# Substitutions in a nanobody against a Terrabacteria RNA-binding protein

Target, an RNA-binding protein from the Terrabacteria group (possibly one domain of it): MQHTMTLQPKPFERIRKGQKTIEMRLYDSKRRQIQPGDTILFTCTASPYDTLTVQVQSLHIFPDFAALYAALPLTACGYTEEELPTASPDDMTQYYTPTQQKQCGVVGIRIVLMKSSCSDRPAQNAISC

Starting nanobody, numbered sequentially along the chain: QVQLVETGGGLVQAGGSLRLSCAASGNISGILVRGWYRQAPGKQRELVAAIRFNGKLIYADSVQGRFTISRDNAKNAVYLQMNSLTPEDTAVYFCNARLGIIETPFNTETYWGQGTQVTVSS

Here is the predicted structure of the unmutated complex.
Amino acid sequence: MQHTMTLQPKPFERIRKGQKTIEMRLYDSKRRQIQPGDTILFTCTASPYDTLTVQVQSLHIFPDFAALYAALPLTACGYTEEELPTASPDDMTQYYTPTQQKQCGVVGIRIVLMKSSCSDRPAQNAISC
Amino acid sequence: QVQLVETGGGLVQAGGSLRLSCAASGNISGILVRGWYRQAPGKQRELVAAIRFNGKLIYADSVQGRFTISRDNAKNAVYLQMNSLTPEDTAVYFCNARLGIIETPFNTETYWGQGTQVTVSS
Repeated sequence: MQHTMTLQPKPFERIRKGQKTIEMRLYDSKRRQIQPGDTILFTCTASPYDTLTVQVQSLHIFPDFAALYAALPLTACGYTEEELPTASPDDMTQYYTPTQQKQCGVVGIRIVLMKSSCSDRPAQNAISC
Repeated sequence: QVQLVETGGGLVQAGGSLRLSCAASGNISGILVRGWYRQAPGKQRELVAAIRFNGKLIYADSVQGRFTISRDNAKNAVYLQMNSLTPEDTAVYFCNARLGIIETPFNTETYWGQGTQVTVSS
């Protein structure tokens, strides 16, 4: 099954470069449909024809982001080495309230990049990104 | 867009003190953390001190007890008070801000100042 999600340029580029291999989300009704072996099509908000296709390797479910941050490698989740000393699960509360986390749980989705497409070359034939 | 400007660097004798200032301008809504990093020649840039949006303080072990980070939210400024300086503190000091961008999960923007040189002579 293929799922679709949107990313901002920074997390999009980190997945494209292999620096981010775990996507963090609320374990809501949409994410509860994701299974290992499924694919995710990511689109970039700043460049809507840019896409990444990843395969889901595993799902890691936690009661909240505090538990996720204690268990998973944060560089794989999208932090840079420079950011690690200041990383905190509180960074996720701007997206997901504590109430939402308690109600739904949270998920780390381990992914592998399958292919990418680059919109800054849509008019050029036979050129891959 | 956020701009960060450092001031207060310079030359100081070992055992001395300096106070760095970092003024922020532009849209600063959504700040998660502000801090100071430093980079000595031939070394990787490292965290010195940070203050999170909720007031939690973070210090590198090498500066604990000597440096103090503080903020003035009314002026959109962050300060680094550096006491008991040693030649090992010689570096370019960069202020930093990480902001959350709400439109998609775990999207952050990181802004850096231009850097200010701190030189501690023996």

All structures and binding outcomes described here were computed rather than measured.

1. R98→Y + T108→S, both in CDR3, was predicted to bind far worse than the starting nanobody, which remained the parent. R98 had formed a salt bridge with the target's D91, hydrogen-bonded to its T86 and packed against its E83, while T108 only grazed the target. Tyrosine is rigid and uncharged and may have fitted this acidic patch poorly. However, the candidate could not be placed reliably, and neither substitution could be blamed individually.

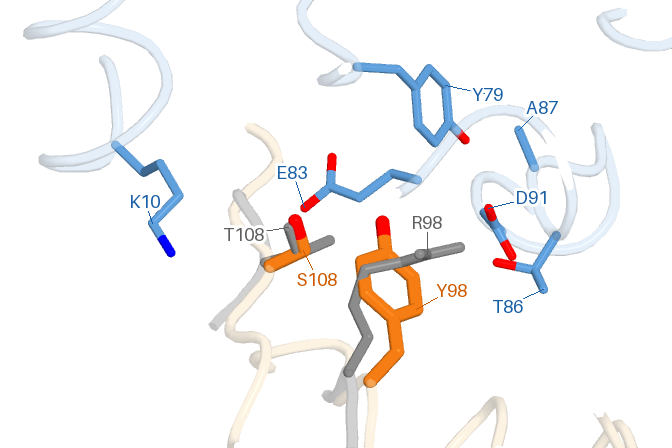
R98→Y + T108→S near the target's K10, E83, T86 and D91, with old side chains in gray, new ones in orange and target residues in blue. Dashes in these pictures mark polar contacts in a single prediction; the text counts only contacts that most of the models share.

2. T110→I, in CDR3, lowered computed binding and was dropped. Threonine had lain at the edge of contact with the target's K10 and E83, and isoleucine packed against E83. Placing a purely nonpolar group beside a carboxylate, in place of a hydroxyl, may have cost more than the packing returned.

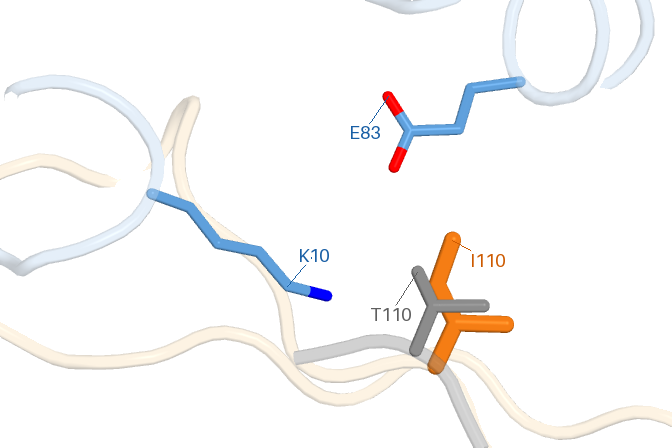
T110→I beside the target's K10 and E83.

3. P105→G, in CDR3, was favored by the calculation and became the parent. Proline had rested on the target's R25, Y95 and Y96, which glycine hardly reached. The surrounding loop made new contacts: I101 with the target's Q8, I102 with its Q94 and F106 with its Y95, although T104 stopped packing on Q8. Removing the proline ring probably freed the backbone to seat these neighbors better.

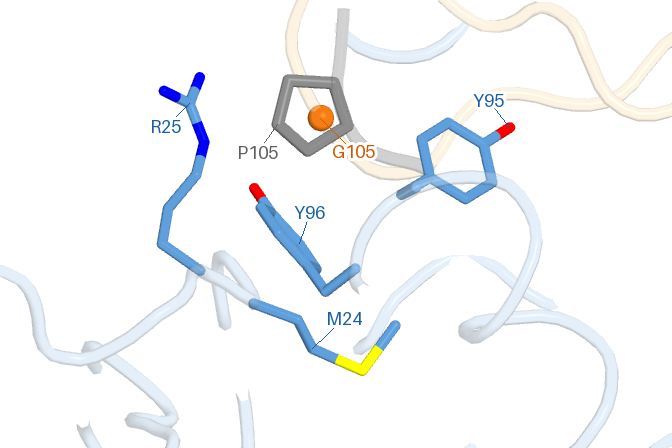
P105→G with the target's M24, R25, Y95 and Y96.

4. I102→L left computed binding essentially unchanged, and the parent was kept. Both side chains at this CDR3 position packed against the target's Q94, suggesting that the contact was insensitive to where the chain branched.

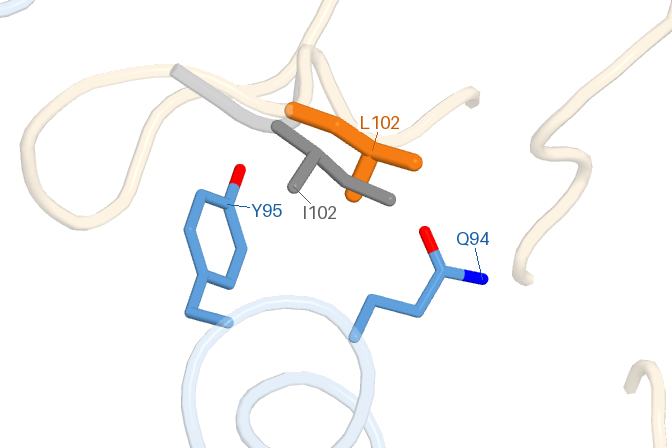
I102→L next to the target's Q94 and Y95.

5. R98→K + F106→V was strongly disfavored by the calculation and was not kept. Lysine preserved the salt bridge to the target's D91 but lost arginine's contacts with T86 and E83. Valine still touched the target's M24, Y79 and M92 but fell short of Y95, and the binder's R52, I102 and T104 also lost packing. A smaller side chain plausibly underfilled the hydrophobic site around F106, though the lysine may have contributed too.

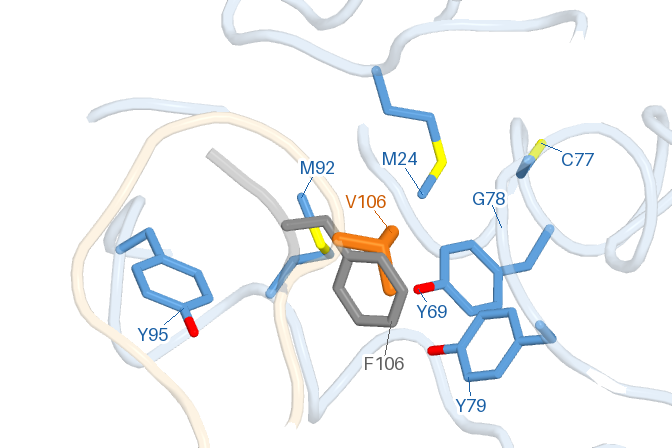
F106→V among the target's M24, Y79, M92 and Y95.

6. R52→K, in CDR2, was expected to hurt, so arginine stayed. Lysine retained both the salt bridge to the target's D91 and the hydrogen bond to its T86 backbone, and it hydrogen-bonded to S88 where arginine had packed. These contacts did not explain the decline, though arginine's broad guanidinium group may bridge the site with better geometry.

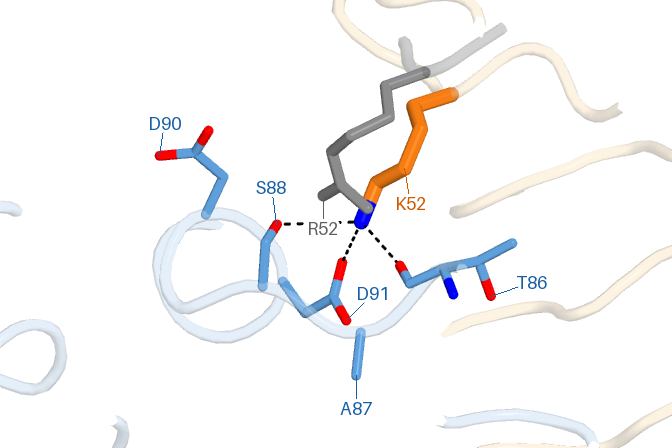
R52→K with the target's T86, S88 and D91.

7. R98→M + N107→S raised computed binding, and both CDR3 substitutions were carried forward. Methionine gave up the salt bridge to the target's D91 and the hydrogen bonds to T86, packing instead on Y79 and E83. Serine traded asparagine's contacts with the target's Q8 and Y95 for packing on K10 and a hydrogen bond to R14, while staying against P11. The binder's I101 also came to lie on the target's K10 and P11, losing its backbone bond to Y95. The loop appeared to have reseated, and neither substitution could be credited alone, but a positive charge at 98 was evidently dispensable in this setting.

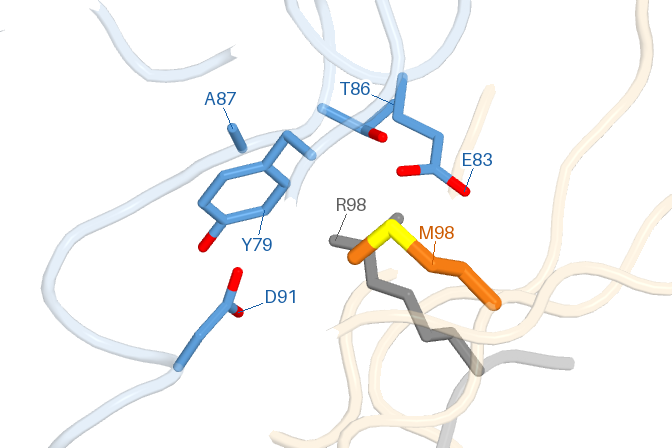
R98→M amid the target's Y79, E83, T86 and D91.

8. With T108→D + T110→I, computed binding fell sharply and the parent stood. In that parent, T108 hydrogen-bonded to the target's R14, G78 and E83 and packed on Y79, while T110 also hydrogen-bonded to E83. No dependable pose emerged for the candidate. Aspartate would bring a negative charge close to E83 and isoleucine would remove a hydrogen-bond donor, so either could have been harmful.

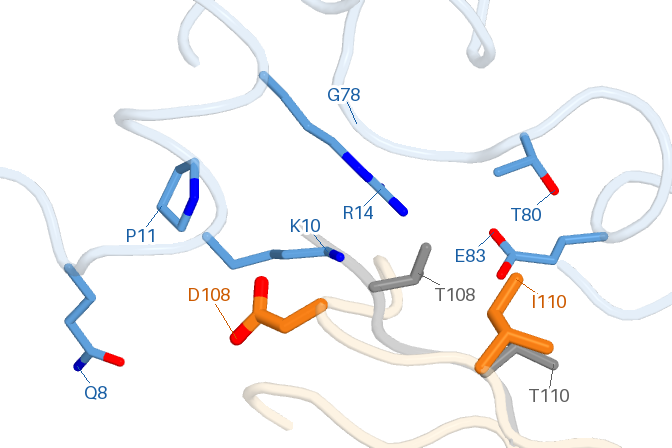
T108→D + T110→I overlaid on the parent's pose, near the target's R14, G78, T80 and E83.

9. T104→S, in CDR3, was predicted to bind better and became the new parent. Serine kept the packing on the target's L7 and the backbone-to-backbone hydrogen bond with Q8. Threonine's additional bond to the Q8 backbone gave way to one with the target's T6, and the backbone of the binder's E103 gained a bond to Q8. Losing the methyl group may have let the loop lie more comfortably along this target strand.

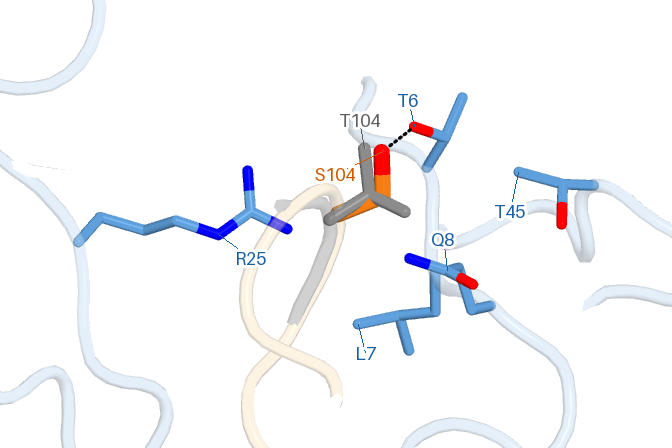
T104→S alongside the target's T6, L7 and Q8.

10. The calculation disfavored T110→H, which was discarded. Histidine kept the hydrogen bond to the target's E83 and added packing there. Elsewhere, though, the binder's framework Y37 lost its bond to the target's E82 backbone, and T108 lost its bonds to R14. As with isoleucine, a larger residue at 110 fared worse, here perhaps by displacing its neighbors.

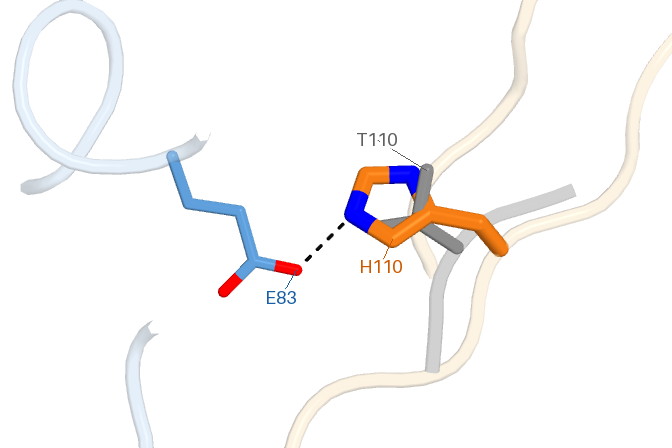
T110→H beside the target's E83.

11. G105→A + S107→T was predicted to bind much worse, and the parent was retained. Locally the candidate looked sound: alanine packed on the target's P11, which glycine had only brushed, and threonine kept serine's contacts while adding a hydrogen bond to the target's G78 backbone. However, the binder's I101 came away from the target's P11, and I102 from its M92 and Q94. One or both added methyl groups may have shifted a closely fitted loop.

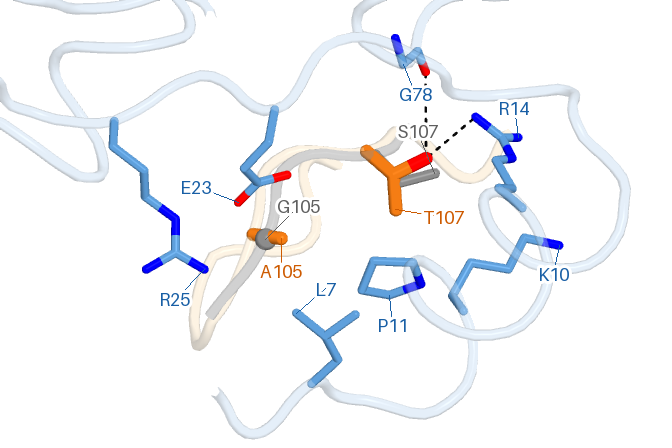
G105→A + S107→T with the target's K10, P11, R14 and G78.

12. F53→A, in CDR2, made no appreciable difference to computed binding and was not adopted. Phenylalanine had packed on the target's D90 and Q94, whereas alanine just skimmed Q94. An aromatic ring lying against these polar residues apparently contributed little.

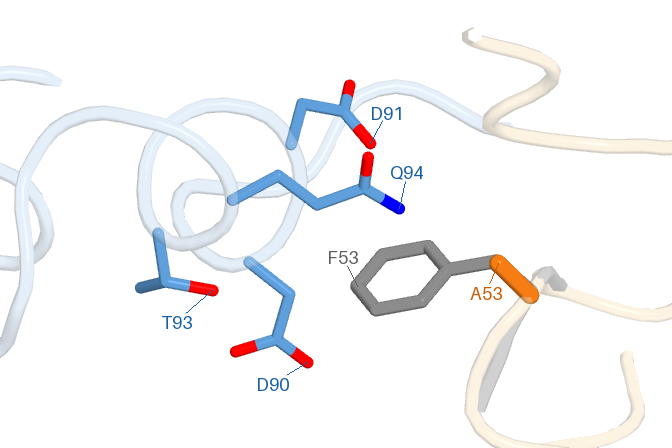
F53→A near the target's D90 and Q94.

13. V33→Y, in CDR1, drove computed binding far down and was rejected. Tyrosine packed on the target's T86, as valine had, and added a hydrogen bond to it. Yet the binder's Y37 lost its bond to the target's E82 and T108 lost those to R14, the same losses seen with T110→H. The bulky ring probably nudged the nanobody out of position, outweighing the local gain.

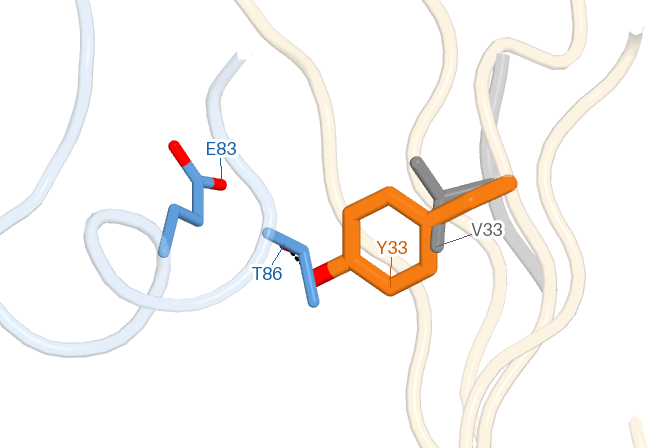
V33→Y with the target's E83 and T86.

14. V33→Q + T108→H was expected to hurt substantially, leaving the parent in place. Glutamine, like tyrosine, added a hydrogen bond to the target's T86. Histidine maintained contact with the target's Y79 and E83 but lost threonine's bonds to R14 and G78. The binder's R52 also lost its bond to the target's T86, and I101 left K10 and P11. Crowding at 33 would fit the tyrosine result, but the histidine's share could not be separated.

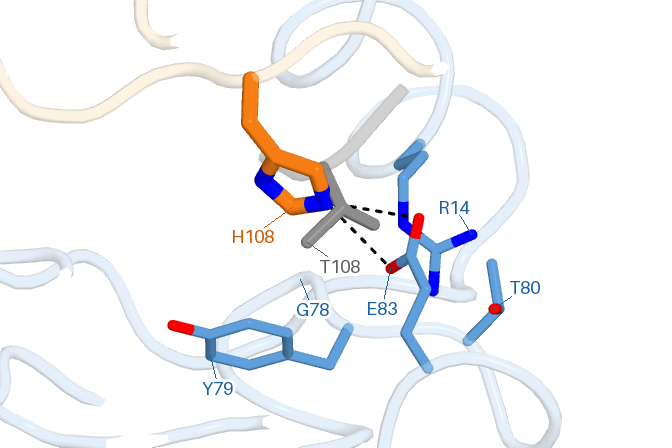
T108→H among the target's R14, G78, Y79 and E83.

15. Computed binding dropped steeply with F106→L + S107→I, and neither was kept. Leucine packed on the target's Y79, M92 and Y95 but lost M24, G78 and the backbone bond to K20. Isoleucine could only pack against the target's R14, where serine had hydrogen-bonded. The binder's I102 again came away from the target's M92 and Q94. Either losing the aromatic ring or enlarging residue 107 could have unsettled the loop.

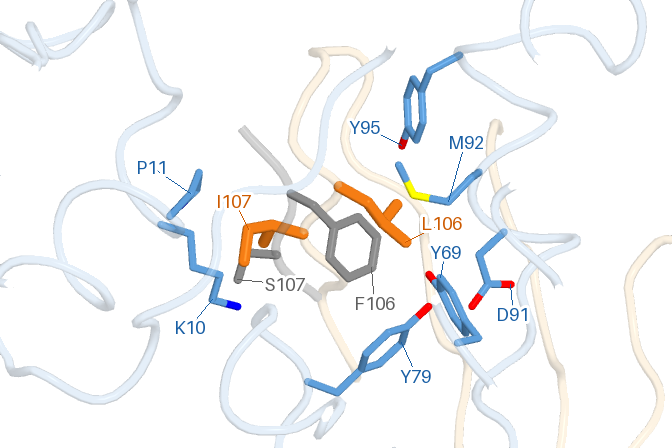
F106→L + S107→I with the target's P11, Y79, M92 and Y95.

16. F53→S + T108→M was neither favored nor disfavored by the calculation, so the parent was unchanged. Serine made no lasting contact with the target, consistent with the tolerance of alanine at 53. Methionine lost threonine's hydrogen bonds to the target's R14, G78 and E83, but kept packing on Y79 and E83, reached D91 and made a backbone bond to K10. Its flexible chain may have compensated through packing, so threonine's polar network did not appear indispensable.

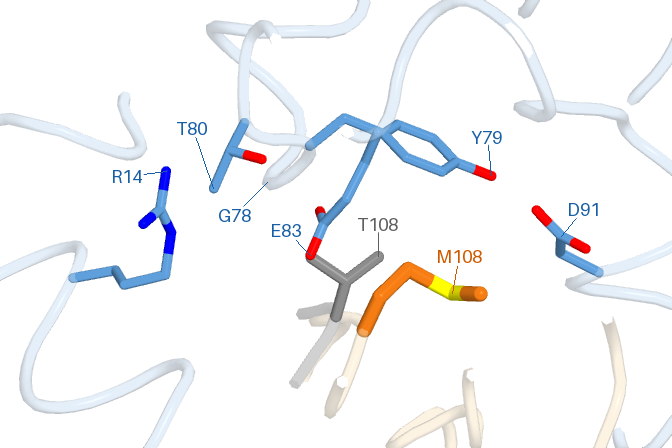
T108→M with the target's R14, G78, Y79, E83 and D91.

The best design was candidate 9, which carried R98→M + T104→S + P105→G + S107 in place of N107, all in CDR3. It had a confidently modelled interface and was predicted to bind far better than the starting nanobody.

Final sequence: QVQLVETGGGLVQAGGSLRLSCAASGNISGILVRGWYRQAPGKQRELVAAIRFNGKLIYADSVQGRFTISRDNAKNAVYLQMNSLTPEDTAVYFCNAMLGIIESGFSTETYWGQGTQVTVSS

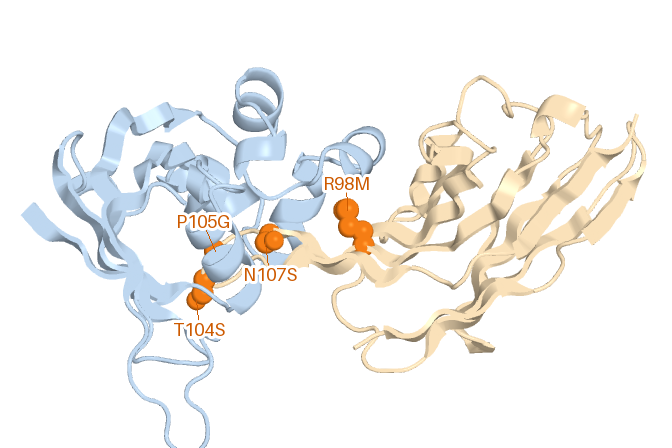
The final complex, with the target in pale blue, the binder in pale orange and side chains that differ from the start as orange spheres.

Against this target, the predictions favor a closely seated CDR3 with small residues at 104, 105 and 107: serine along the target's T6–Q8 stretch, glycine for backbone freedom, and serine hydrogen-bonding to the target's R14. These flank F106, which lies among the target's M24, Y79 and M92 and is best left aromatic, although it was only replaced in paired substitutions. The binder's I101 and I102 supply nonpolar packing, and methionine suits 98 when accompanied by S107.

On the target's acidic side, the predictions favor R52 against D91, compact V33 on T86, and T110 beside E83. The binder's T108 also bonds to E83, though methionine was tolerated there alongside F53→S. Framework Y37, R45 and W112 contact the target's E82 but were never varied. Position 53 accepts small residues, and 102 accepts leucine. The changes to avoid are lysine at 52, added bulk at 33 or 110 and, on the evidence of paired substitutions, larger residues at 105 or 107 and aspartate at 108. Extra local contacts repeatedly came with worse predicted binding when established contacts elsewhere were lost.